# Mutating a minibinder against the toxin Doc

Doc is the toxin of the Phd–Doc toxin–antitoxin system, and the version studied here comes from Bacillota. The binding site is largely helical, with hydrophobic side chains lying among charged ones, and it also takes in the target's N-terminus.

Target sequence: MKRLTRHQVLRLHTMLINETGGCYGLRDEGLLDSALNAPFQSFDGEDLYQTVPAKAARLGFSLINNHAFIDGNKRIGILVMLTFLEMNGFTPDCTDDELIQLGLQLAAGQMDDRQLLDWIIDHV

The binder has 64 residues, arranged in three helices and a short tail.

Starting sequence: DREERLRRVIVRSLVVAAVLRAYETGTYRDRRFRRALARLRERHPELARSVSELAAELARNEDQ

Predicted structure:
């Protein structure tokens, strides 16, 4: 399974701020590392999130809610989640409006990682 | 092509991100926002190079 490195995510965040606006900067490296590692956690020798969609949902949710960056946490969460899915052979079939609504729901705290997983499954 | 698919996902995600920021800041009617979206859609040379470099790097990531 392919993963993004911390350096790659930082490059994506810098590009995101350059193109869409906001403030640069990583507020807390530990919170970023926690978000990037959470999808790959195991318990009693078994992965907590076993599939690419399940890992992607956890990755997106954790980046949005951990607030590791000064700005753009919602935006980077969606960008990294979709990039992770594509790297591992999953392309959600949806419109830009559907993605925007997904992002707004996540930003408003209206969707947890299980509901995000269900959304991904319904579109791949 | 994996690299081209990654390039498309990154560009698409940047368009969505621009819209989300406009909603967050209340600026979706601002001329500067509409200009920024046009730049993303017109494949501005600096953006195209940056996205292509990241897409190529990500396409070379190995399984872990």
């Amino acid at each position: 399974m392919k993963r993004l490195t911390r350096h790659q995510v930082l490059r994506l965040h810098t590009m995101l701020i350059n193109e869409t606006g906001g403030c640069y900067g990583l507020r807390d490296e530990g919170l970023l590392d926690s978000a990037l590692n959470a999808p790959f956690q195991s318990f009693d020798g078994e992965d907590l999130y076993q599939t690419v969609p399940a890992k992607a949902a956890r990755l997106g949710f954790s980046l949005i809610n951990n607030h590791a960056f000064i700005d753009g946490n919602k935006r980077i969460g969606i960008l990294v989640m979709l990039t992770f899915l594509e790297m591992n052979g999953f392309t959600p079939d949806c419109t830009d409006d559907e993605l925007i609504q997904l992002g707004l729901q996540l930003a408003a705290g209206q969707m947890d990682d299980r509901q995000l997983l269900d959304w991904i499954i319904d579109h791949v | 092509d994996r690299e081209e698919r990654l390039r498309r996902v990154i560009v698409r995600s940047l368009v969505v991100a621009a819209v989300l920021r406009a909603y967050e800041t209340g600026t979706y009617r601002d001329r500067r926002f509409r200009r920024a979206l046009a730049r993303l859609r017109e494949r501005h040379p600096e953006l195209a190079r940056s996205v292509s470099e990241l897409a190529a790097e990500l396409a070379r990531n190995e399984d872990q």

All structures and binding effects described here come from computation rather than measurement. Each candidate adds one mutation to the working design, the best binder so far, and is compared with it.

## 1. D63S

Binder D63, in the tail, rests against target M1, hydrogen-bonds to its backbone and forms a salt bridge with target K2. Carrying D63S, the binder is predicted to bind far less readily. Serine holds no lasting contact, and packing against target M15, L79 and M87 is reduced elsewhere, although binder A17 gains target L16. The aspartate probably helps anchor the tail, and it stays.

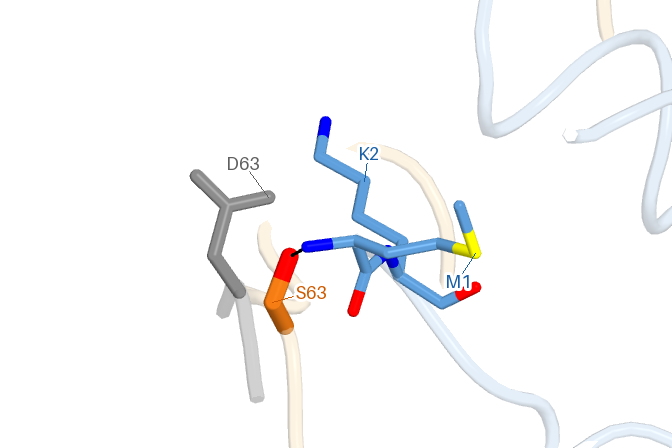
D63S beside target M1 and K2, with the old side chain in gray, the new one in orange and target residues in blue. Here and below, any dashes link polar atoms that lie close in one sampled model; the discussion ignores those that don't recur across predictions.

## 2. L6W

Binder L6, in helix 1, lies against target E86 and M87. With L6W, the binder likely ranks far below the working design. The model cannot place this mutant reliably, so there are no contacts to interpret. The indole ring may simply be too large for the space leucine occupies.

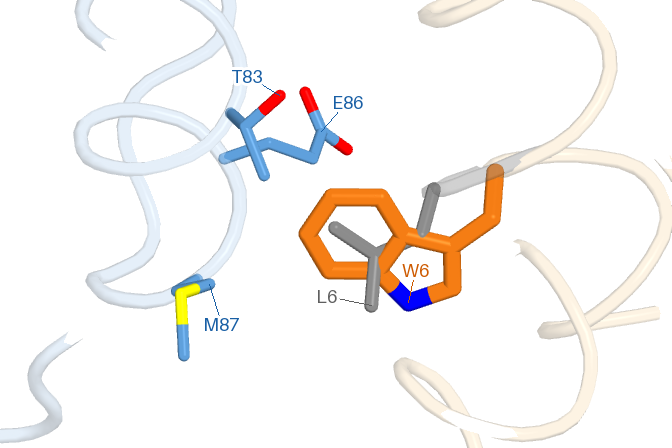
L6W with target T83, E86 and M87.

## 3. S13M

Binder S13, midway along helix 1, touches target L79. The S13M mutant should bind less avidly than the working design. Methionine reaches target I78, L79 and L82, but binder I10 loses its own contact with target L79. The longer side chain may crowd its neighbor, a reminder that added hydrophobic contact need not improve the fit.

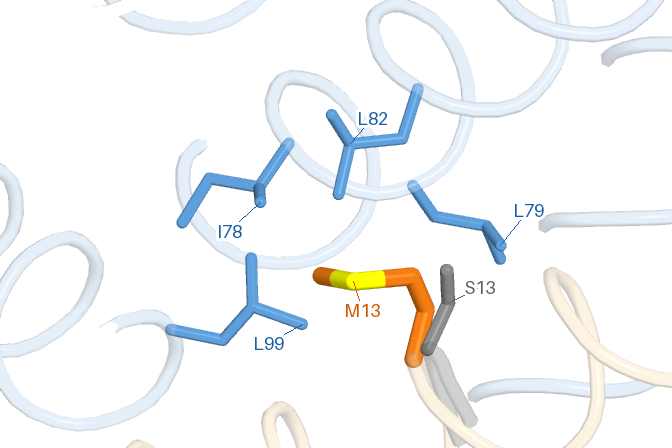
S13M among target I78, L79, L82 and L99.

## 4. R39H

Binder R39, in helix 2, forms a salt bridge with target E19. For R39H, the predicted outcome is binding on par with the working design. Histidine, shorter and mostly uncharged, only grazes the glutamate, which suggests that the bridge contributes little. Arginine is retained.

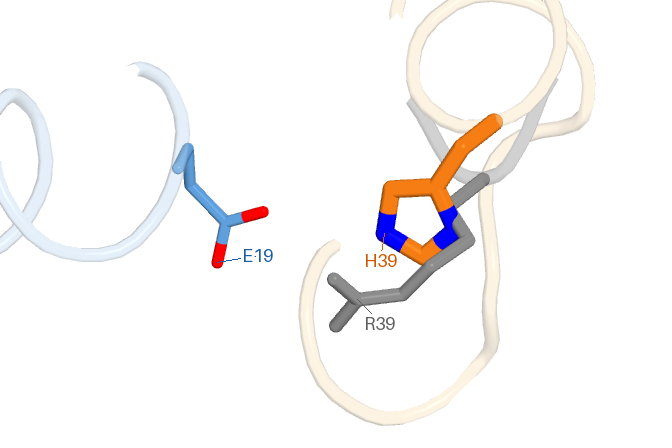
R39H and target E19.

## 5. R39K

Lysine now replaces the same arginine, keeping a positive charge opposite target E19. Carrying R39K, the binder is expected to bind as before. Lysine makes no persistent contact with the target, so again the bridge seems dispensable, perhaps because water competes for these charges. The working design is unchanged.

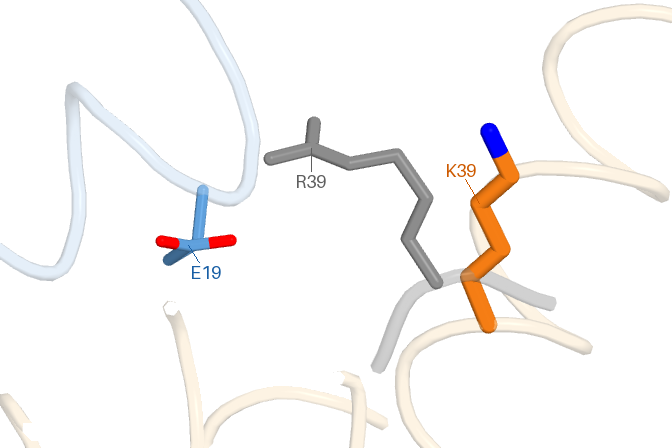
R39K and target E19.

## 6. L6F

Phenylalanine replaces binder L6, the helix 1 residue that sits against target E86 and M87. With L6F, the binder likely falls far below the working design. The ring keeps both partners and adds target T83, but contacts shift along the helix: binder I10 trades target L79 for M15, and binder L14 and A18 lose target L16 and T20, respectively. Both aromatic substitutions fare badly, suggesting that bulk here disturbs the seating of helix 1.

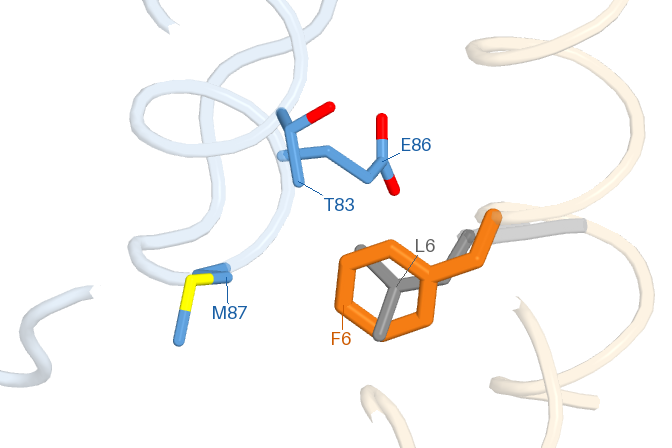
L6F with target T83, E86 and M87.

## 7. E57W

Binder E57, in helix 3, hydrogen-bonds to target Q8 and forms a salt bridge with target R11. The E57W mutant should bind far less avidly than the working design. Tryptophan lies against target H7 and R11 but replaces neither polar interaction. Binder N61 also loses its hydrogen bonds to target Q8 and the R3 backbone, and binder R39 loses its salt bridge. The glutamate appears to support a polar network for which a large ring is no substitute.

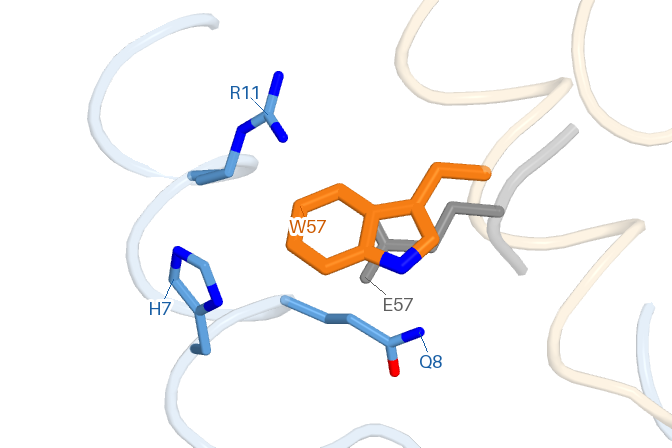
E57W beside target H7, Q8 and R11.

## 8. A18S

Binder A18, in helix 1, touches target T20. The outcome for A18S is a binder likely as tight as the working design. Serine keeps the contact, and binder I10 picks up target M15. Adding a hydroxyl to this small side chain apparently offers no advantage, and the mutation is not kept.

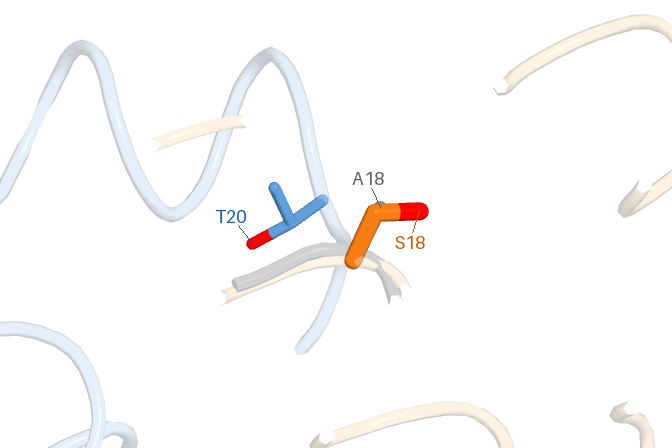
A18S and target T20.

## 9. R2L

Binder R2, at the start of helix 1, lies near target K2, which is also positively charged. Carrying R2L, the binder is predicted to bind more readily. Leucine only brushes target K2, E86 and M87, so relief of charge repulsion is a likelier cause than new packing. The gain comes even though binder D63 loses its salt bridge with target K2, implying that this bridge alone does not explain D63S. R2L joins the working design.

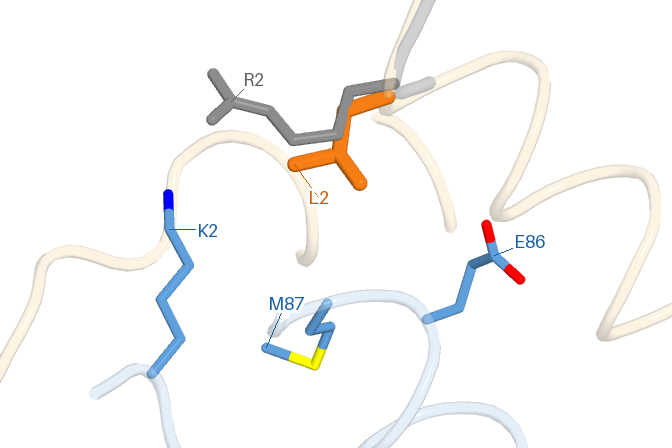
R2L with target K2, E86 and M87.

## 10. V9R

Binder V9, in helix 1, rests on target L82 and E86. With V9R, the binder likely ranks alongside the working design. Arginine keeps both contacts and adds a salt bridge to target E86. Elsewhere, binder A59 gains a backbone hydrogen bond to target K2, while binder L54 loses target M15. Gains and losses may cancel, and valine stays.

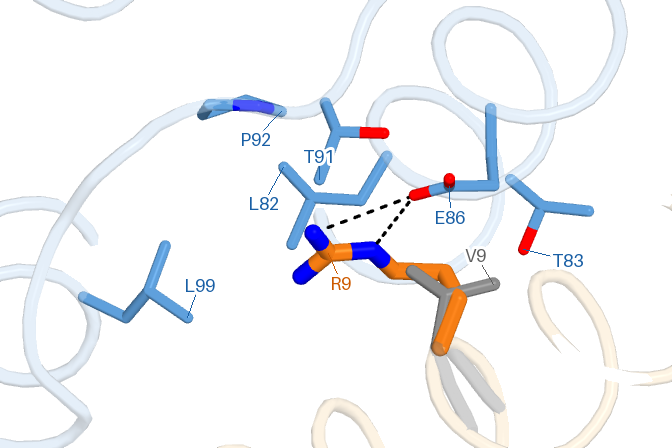
V9R among target L82, T83, E86, T91, P92 and L99.

## 11. E24D

Binder E24, late in helix 1, makes only glancing contact with target K74. The E24D mutant should bind about as well as the working design. The shorter aspartate has no stable partner, and some packing against target L12 and M15 is lost elsewhere. The original contact was probably too marginal to matter much. Glutamate remains.

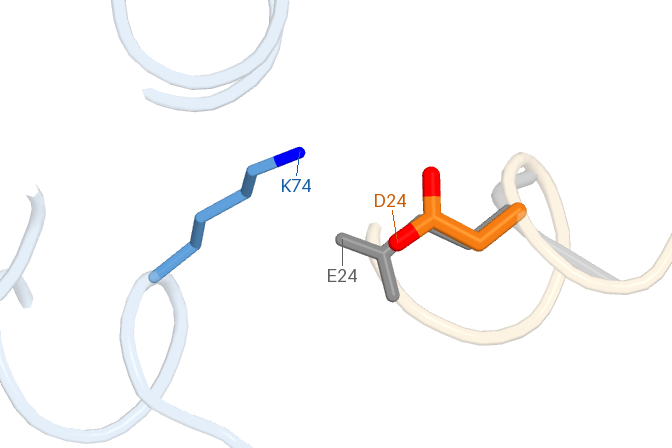
E24D and target K74.

## 12. R39K

R39K is now made in the design carrying R2L, where binder R39 still pairs with target E19. The predicted outcome is binding level with the working design. Lysine again finds no lasting partner, and binder L54 loses target L12. The repeat supports the inference that this salt bridge is optional, and the mutation is set aside.

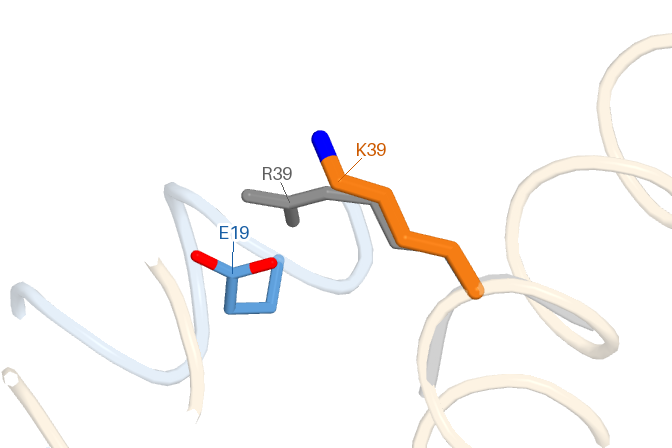
R39K shown with target E19.

## 13. V19E

Binder V19, in helix 1, lies against target I100. Carrying V19E, the binder is expected to bind much as before. Glutamate keeps that contact but brings its negative charge near target D96 and D97. New packing elsewhere, against target K74, R75 and D96, may offset both the repulsion and a lost contact with target G103. Valine is retained.

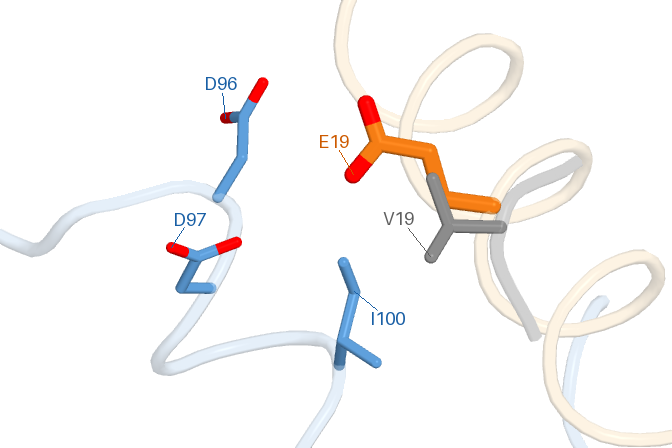
V19E beside target D96, D97 and I100.

## 14. V19A

Alanine shortens the same binder side chain, which faces target I100. With V19A, the binder likely ranks level with the working design. Even a methyl group reaches the isoleucine, and binder E24 gains contact with target K74. Valine's branches therefore seem unnecessary, though removing them brings no benefit, and the working design stands.

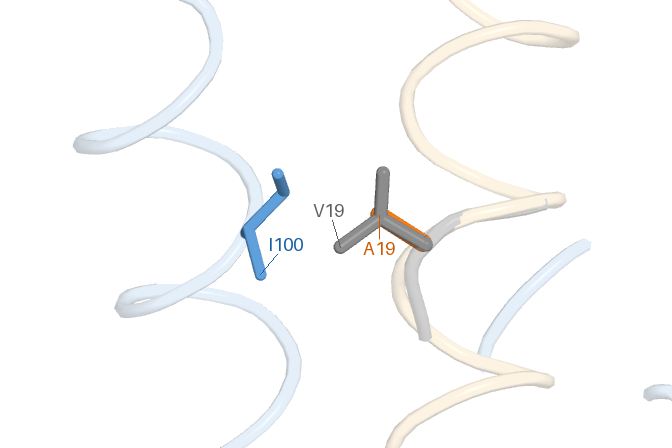
V19A and target I100.

## 15. A18L

Leucine replaces binder A18, the small helix 1 residue next to target T20. The A18L mutant should bind more avidly than the working design. Leucine contacts the same threonine, and binder R39 now packs against target E19. Since serine made little difference here, the benefit plausibly comes from a larger nonpolar group covering this patch more fully. A18L is carried forward with R2L.

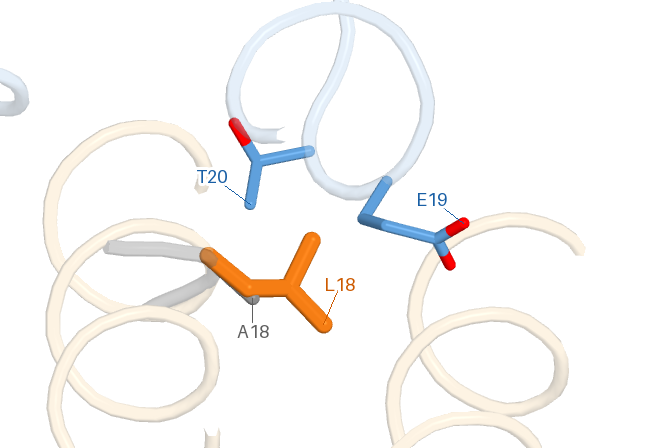
A18L beside target E19 and T20.

## 16. V19R

Arginine replaces binder V19, which touches target I100 close to a pair of target aspartates. For V19R, predicted binding is on par with the working design. Arginine keeps the contact and forms a salt bridge with target D97, while binder V16 gains target D96 and binder R12 loses target L99. Acidic, small and basic residues all fare alike here, suggesting a tolerant, partly exposed position. The mutation is not adopted.

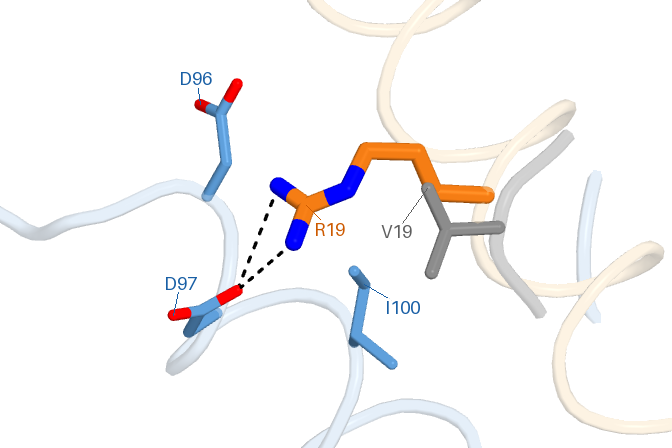
V19R beside target D96, D97 and I100.

## 17. A59P

Binder A59, near the end of helix 3, just grazes target K2. Carrying A59P, the binder is predicted to bind far less readily. The residue gains a backbone hydrogen bond to target K2, and binder I10 gains target L79, but packing against target L12 and E19 is lost elsewhere. Proline lacks the amide hydrogen used in helical bonding, so it probably distorts the helix end and shifts the binder. Alanine stays.

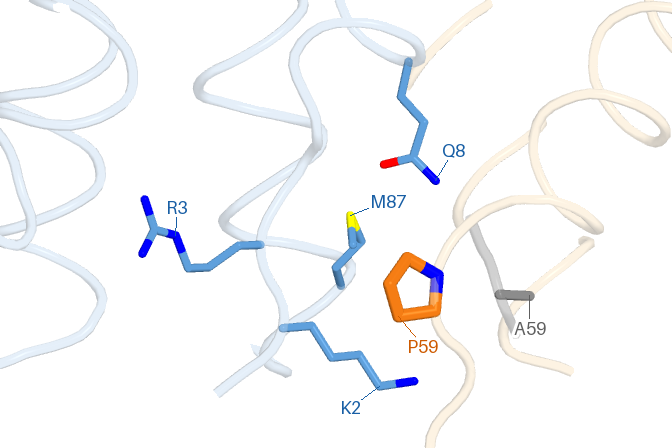
A59P with target K2, R3, Q8 and M87, the old binder laid onto the new pose.

## 18. L47V

Binder L47, in helix 3, rests against target E19. With L47V, the binder likely ranks above the working design. Valine scarcely reaches the glutamate. Binder I10 moves from target L12 to M15 and L79, while binder R39 and V51 lose packing against target E19 and M15, respectively. A smaller side chain may let the helices settle more favorably, but the contacts give no clear explanation. L47V is kept.

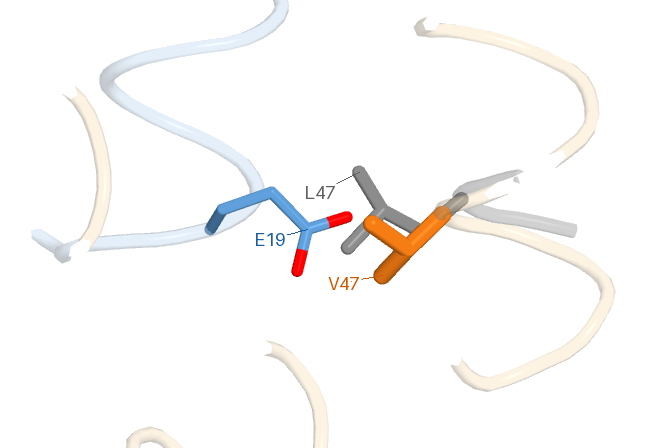
L47V and target E19.

## The resulting design

The best design overall is R2L+A18L+L47V, which is predicted to bind far better than the starting design and has a confidently modelled interface.

Final sequence: DLEERLRRVIVRSLVVALVLRAYETGTYRDRRFRRALARLRERHPEVARSVSELAAELARNEDQ

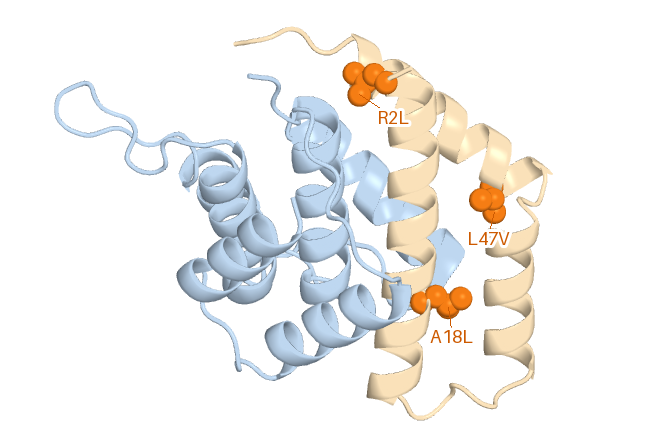
The whole final complex, with the target in pale blue, the binder in pale orange and the side chains of R2L+A18L+L47V as orange spheres.

## What Doc wants from a binder

In the models, helix 1 carries most of the interface. Binder L6, V9, I10, L14, V16 and L20 form a nonpolar face against target M15, L16, L79, L82, M87, L99, I100 and L104, while binder R12 pairs with target D96. Helix 3 and the tail hold the target's N-terminal region through packing by binder L54, L58 and D63 and polar bonds from binder E57, N61 and Q64. Many of these positions were never mutated, so their roles rest on the structures alone.

On the binder, the predictions favor uncharged leucine over arginine at position 2, near target K2, a larger nonpolar residue at 18 and the smaller valine at 47. They also favor keeping leucine at 6, a small residue at 13, glutamate at 57 and aspartate at 63. Positions 19 and 39 tolerate varied side chains, and extra salt bridges from 9 or 19 bring no evident gain.

The changes to avoid, by the same predictions, are aromatic rings at binder position 6, methionine at 13, tryptophan at 57, proline at 59 and serine at 63. Overall, they favor side chains sized to the available space, an intact polar network around target Q8 and R11, and undistorted helices.